User: What chemical problem does a binder face on the DUF6265 domain-containing protein from Flavobacteriia?

Reply: The site is mostly β-strand, with hydrophobic side chains interspersed among charged ones. A binder has to cover the greasy patches without burying charges that lack a partner. All structures and outcomes here are model predictions, untested by experiment.

User: The target sequence is: MKSILLIVVALLFLSCKNETGDTTNFSWLSGSWSRVEEAGENKTYEKWIPTINGNYNGHGFTLHKKDTVFEEFLSIKPLSKLSKGKESSWVLKVTGVNEEPTIFNIEDTTVNSFTAVNLENEFPTHIRYSYKNDTLKALVSNDSLQIDFKFIKQ

The starting design, a 94-residue minibinder, is: DEKELQEKYRRVRRILMRLLKRLKERRERGGHHHHGHDEAHLDALIAKVQKVLEAFQFAPRSGKPKTKKQLKYVEELIEEALEVIEEVIEALAQ

The two are predicted to dock like this:
């Protein structure tokens, strides 16, 4: 009995210490976020929740004088069986912006950041999400324009 | 109609992005003449175009405006953008 308890405790301890960063690659994104340093009367929000399958769903929207003037739905999920991006197994899918979904290949993933790339898109071609010091940043860009979003938790 | 407004929005945004690129290219070449007045004017135009483009990023790309307020908001953005486009074209033509 005592030997079994020690093994179970050791396994739990090792599991906590030895868990990989795979879930932490996107888990830092989870929460309800409010944009700060936003000029004018616009208020921008982004919400991310994990799914049962280990994916992530996002919802971004902007209010202008209490009316919704921008809204998009996002998901982070595995690429299908055959990937066009050799190194990435994840995509960012954006819907509600264009008539068709926009797919970005996720690249350069770290423990607290990633870059989503679609060079066929007019704008944006790059979306970089990063988390540092309780701040979620999204940099939305192409070769001509960069828009920096700085979010804090609600 | 909503489709016509969306097409106009996309066209105006594309023009603004092209003008922004041209402004930045002229700003970089102006280094030979490198005097603050001309550079300050170009910097002001770049900032103005960027501000309008940021507002266009959040205009109804996610779907169609459903209320008269949302339609009016997009129409006002387009009007502002056209004024900025005229100003930039004049500046680039000298």

The binder's Lys69, in helix 3, packs on the target's Asp67. What does K69P do?

Reply: It is predicted to be tolerated. Proline still rests on Asp67, suggesting that this contact needs no positive charge, although binder Gln57 leaves target Phe123. The starting design remains the incumbent, the best so far.

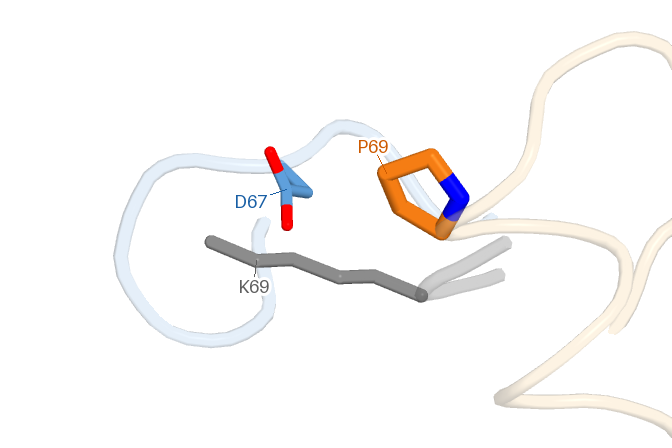
K69P beside target Asp67, with the old side chain gray, the new one orange and target residues blue. Here and below, any dashes link polar atoms that lie close in one sampled model; the text counts only contacts that most of the models share.

User: What about K69A, shortening that same lysine against Asp67?

Reply: The mutant scores about level with the incumbent. Alanine keeps the contact, so length seems unimportant too. The pose shifts, and the binder loses Gln57's packing on target Phe123 and Gln70's hydrogen bond to the backbone of target Thr68.

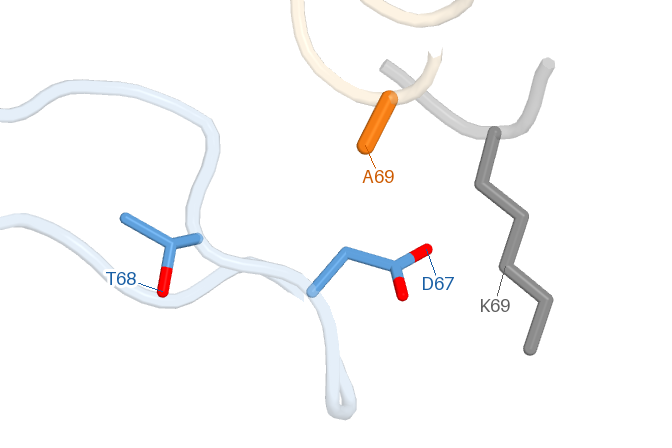
K69A with target Asp67 and Thr68, the old binder overlaid on the new pose.

User: Consider R13K with Q70Y. The binder's Arg13, in helix 1, grazes target Glu122, while Gln70, in helix 3, packs on target Thr68 and hydrogen-bonds to its backbone.

Reply: The pair is predicted to be damaging, and the binder cannot be placed reliably. Tyrosine may be too bulky for the glutamine's spot, but either mutation could be responsible.

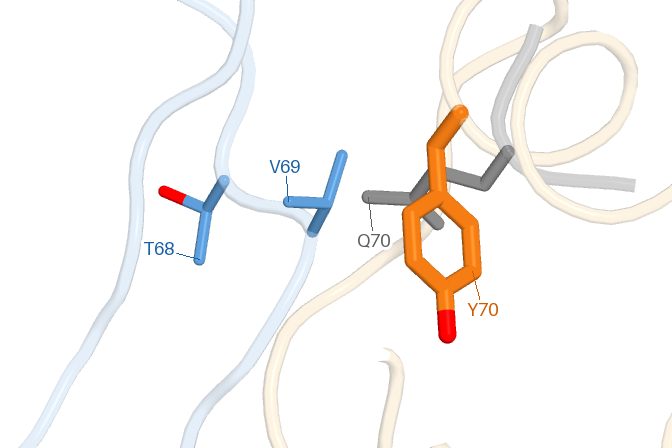
Q70Y with target Thr68 and Val69.

User: And F58L with S62A, in the loop after helix 2? Binder Phe58 packs on target Phe70 and Phe149. Ser62 packs on target Glu71 and hydrogen-bonds to the backbones of Glu71, Gly96 and Val97.

Reply: Computed binding hardly moves. Leucine finds no lasting contact and alanine only brushes target Glu72 and Val97. Binder Tyr73 now packs on target Phe70, which may offset those losses.

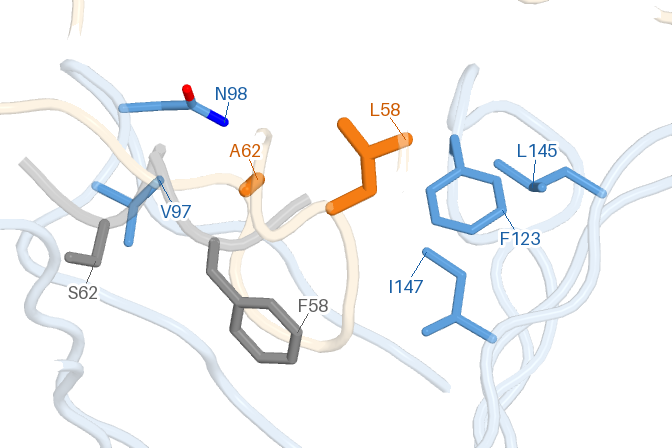
F58L and S62A with target Val97, Asn98, Phe123, Leu145 and Ile147, the old binder overlaid on the new pose.

User: How do F58Y and K69Y fare together, replacing the phenylalanine on target Phe70 and Phe149 and the lysine on target Asp67?

Reply: They are predicted to be tolerated. Binder Tyr58 keeps Phe149, gives up Phe70 and hydrogen-bonds to target Arg35, perhaps an even trade. Tyr69 packs on Asp67, like every residue tried there.

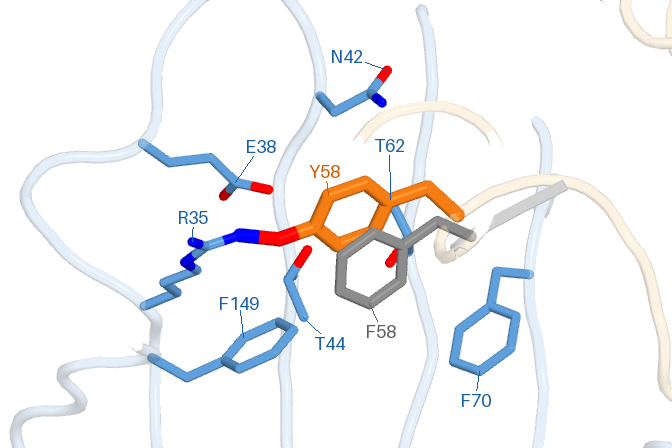
F58Y among target Arg35, Glu38, Asn42, Thr44, Thr62, Phe70 and Phe149.

User: What of E54P with Q57H? Binder Glu54, in helix 2, forms a salt bridge with target Arg35 and packs on Ile147. Gln57, in the loop, lies on target Phe123 and Ile147.

Reply: This mutant scores below the incumbent, with no trustworthy pose. Proline removes the charge and, lacking a backbone NH, may disrupt the helix. Histidine's share cannot be separated out.

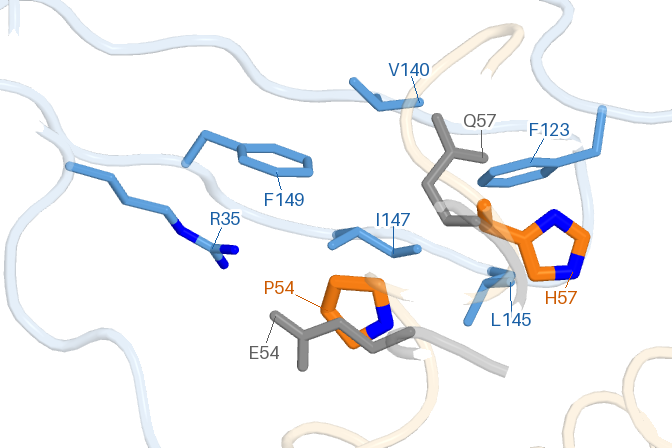
E54P and Q57H with target Arg35, Phe123, Val140, Leu145, Ile147 and Phe149.

User: The binder's loop residue Ala59 only skims target Phe70. What happens with A59R?

Reply: Computed binding stays about the same. Arginine forms salt bridges with target Glu46 and Glu72 and a hydrogen bond to Tyr129. However, the pose shifts: binder Gln57 leaves target Phe123 and Ile147, and Phe58 moves from target Phe70 to Phe123. The lost packing may cancel the polar gains.

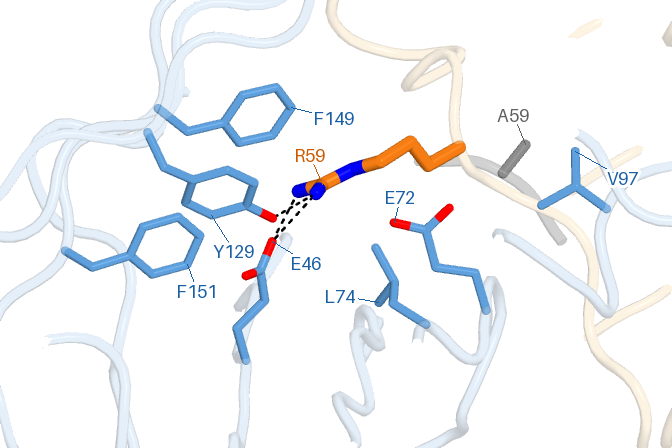
A59R with target Glu46, Glu72, Leu74, Val97, Tyr129, Phe149 and Phe151, the old binder overlaid on the new pose.

User: Suppose A59D replaces that lightly engaged alanine, alongside Y73A. Binder Tyr73, in helix 3, packs on target His64 and Val69.

Reply: Computed binding goes down, and the placement becomes uncertain. Removing the ring probably costs packing, and aspartate may be unwelcome near the target's glutamates, but neither mutation is tested alone.

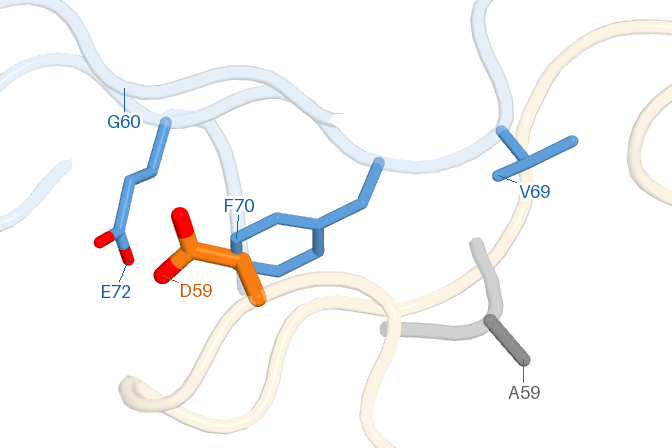
A59D with target Gly60, Val69, Phe70 and Glu72, the mutant overlaid on the earlier pose.

User: Take K21F with Q50F. Binder Lys21, in helix 1, and Gln50, in helix 2, make only glancing contact with target Ser144 and Leu145, respectively.

Reply: The mutant scores on a par with the incumbent. Each ring packs on its respective neighbour, and binder Met17 gains target Leu145, while Glu54 loses target Ile147. Extra hydrophobic bulk here brings no evident net benefit.

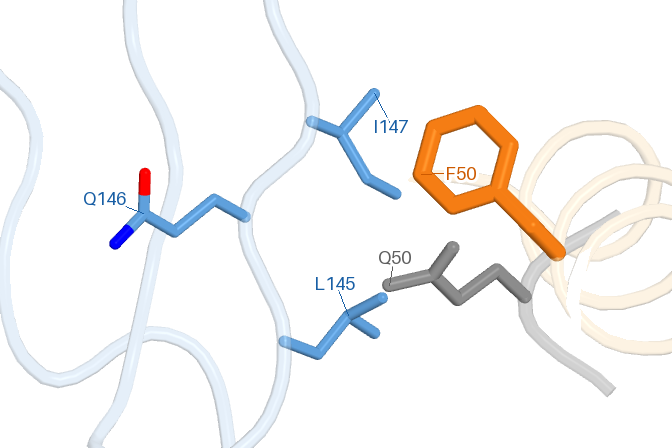
Q50F with target Leu145, Gln146 and Ile147.

User: What does A59E do alone, in place of the alanine skimming target Phe70?

Reply: It is predicted to be tolerated. Glutamate only brushes target Val97 and Asn98. Binder Lys64 gains a salt bridge with target Glu71 and Tyr73 reaches target Phe70, while Gln57 leaves target Phe123 and Ile147. The loop seems able to accommodate either charge by rearranging.

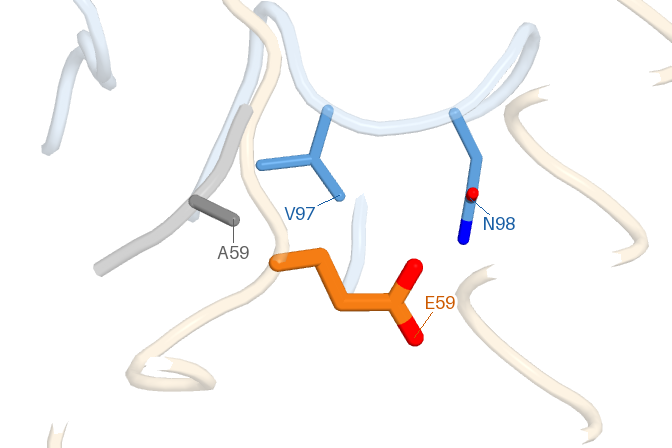
A59E with target Val97 and Asn98, the old binder overlaid on the new pose.

User: Binder Arg14, in helix 1, forms a salt bridge with target Glu122. How does R14Y compare?

Reply: Computed binding is essentially unchanged. Tyrosine hardly reaches Glu122, so the bridge appears dispensable, perhaps because water competes for both charges.

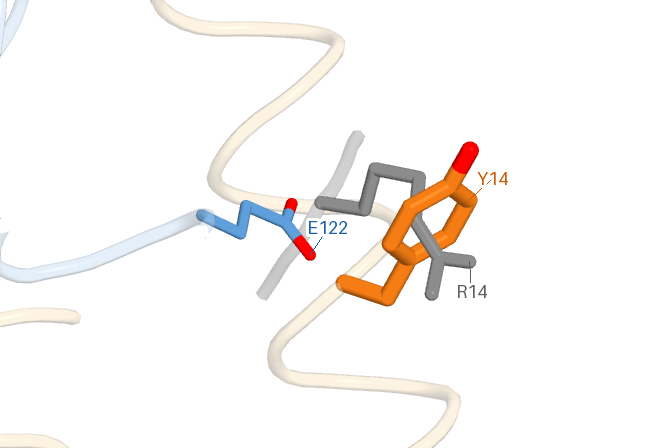
R14Y beside target Glu122.

User: And K21M with K24G in that helix? Binder Lys21 grazes target Ser144, and Lys24 hydrogen-bonds to that serine's backbone.

Reply: Together they are predicted to be damaging, leaving no dependable pose. Since position 21 accepts phenylalanine in another mutant, glycine is the likelier culprit: it removes the bonding side chain and tends to weaken helices.

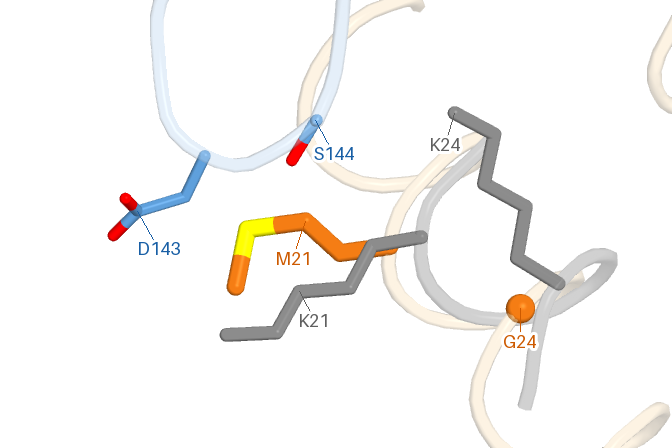
K21M and K24G with target Asp143 and Ser144.

User: Binder Met17, also in helix 1, packs on target Glu122 and Phe123. What about M17V?

Reply: It scores below the incumbent, and the binder's position is no longer clear. Valine is shorter and branches next to the backbone, so it may both fall short of Phe123 and suit the helix poorly.

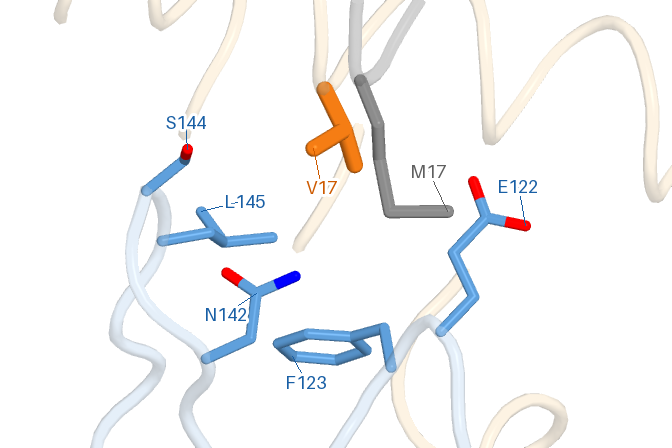
M17V with target Glu122, Phe123, Asn142, Ser144 and Leu145.

User: What does Q57F do to the binder glutamine lying on target Phe123 and Ile147?

Reply: Computed binding goes up, and this mutant becomes the incumbent. Phenylalanine keeps both contacts and adds target Leu145; a nonpolar ring plausibly suits this patch better than an amide. The pose shifts, bringing binder Phe58 onto target Thr62 and Arg61 onto target Val94, while Gln70 loses its hydrogen bond to target Thr68.

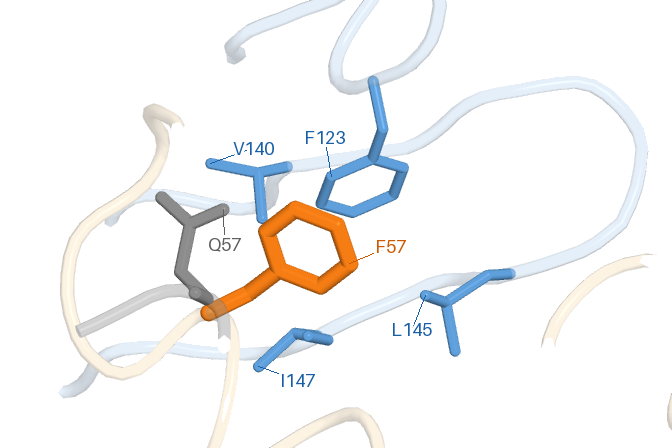
Q57F among target Phe123, Val140, Leu145 and Ile147.

User: With Q57F in place, binder Met17 packs on target Phe123, and Ala59 on target Phe70. How do M17L and A59G fare?

Reply: The pair is predicted to be advantageous and is carried forward. Leucine packs on target Glu122 and Phe123, while glycine only skims Phe70 and Phe149. The binder gains salt bridges from Arg18 to target Glu122 and from Lys21 to target Asp143. Its Lys64 packs on target Val97, though Phe57 leaves target Leu145. Leucine has more reach than valine and favors helices, and glycine may let the loop settle, but neither can take sole credit.

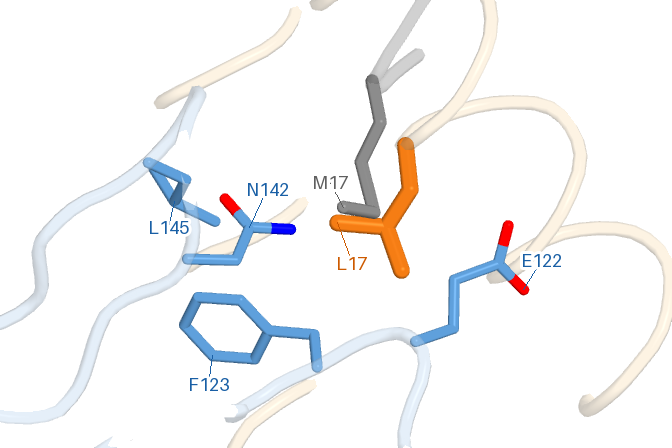
M17L with target Glu122, Phe123, Asn142 and Leu145.

User: Binder Phe58 now packs on target Thr62, Val69 and Phe70, with backbone hydrogen bonds to Thr44 and Thr62. What does F58P do?

Reply: It scores above the incumbent and replaces it. Proline packs on target Thr62 and Phe70, with backbone hydrogen bonds to Arg35 and Thr44. Binder Tyr73 and Val74 also close onto Phe70. Proline may fix the loop's shape while making room for helix 3, consistent with leucine's earlier hint that an aromatic ring is optional here.

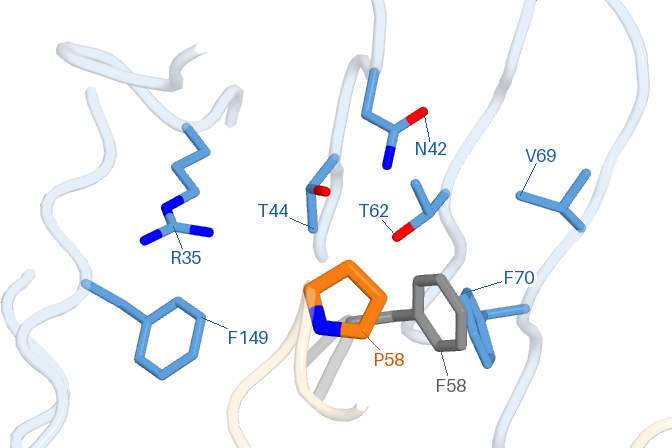
F58P among target Arg35, Asn42, Thr44, Thr62, Val69, Phe70 and Phe149.

User: Which design is best overall?

Reply: The one carrying M17L, Q57F, F58P and A59G. It scores far above the start and has a confidently predicted interface.

Its sequence is: DEKELQEKYRRVRRILLRLLKRLKERRERGGHHHHGHDEAHLDALIAKVQKVLEAFFPGPRSGKPKTKKQLKYVEELIEEALEVIEEVIEALAQ

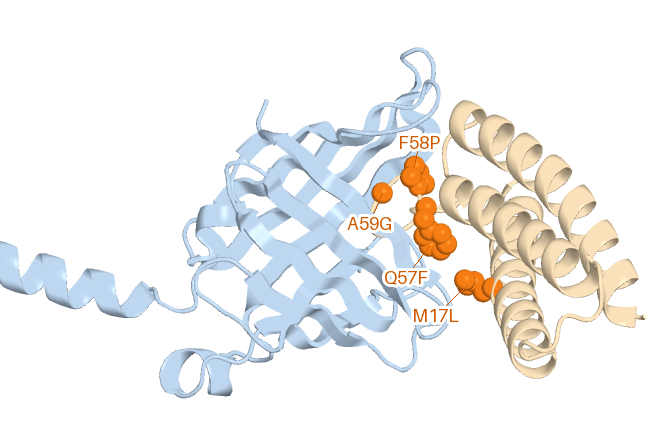
The final complex, with the target pale blue, the binder pale orange and side chains that differ from the start as orange spheres.

User: What does this target want from a binder?

Reply: The predictions favor nonpolar cover for the target's Phe123, Leu145 and Ile147, supplied by binder Phe57, Leu17, Leu20 and Leu53. The clearest single gains are an aromatic ring at binder position 57 and, in the improved loop, proline at 58. Target Phe70 is covered by binder Tyr9, Pro58, Tyr73, Val74 and Leu77, and target Phe149 by Pro60.

Positive side chains meet the acids around these patches. Binder Arg61 pairs with target Glu46 and Glu72, Arg14 and Arg18 with Glu122, and Lys21 with Asp143. Yet an individual salt bridge need not improve computed binding, and binder positions 14 and 69 appear permissive.

The predictions argue against valine at binder position 17. Less firmly, since these come from paired mutations, they discourage helix breakers at 24 and 54, tyrosine at 70 and removing the ring of Tyr73.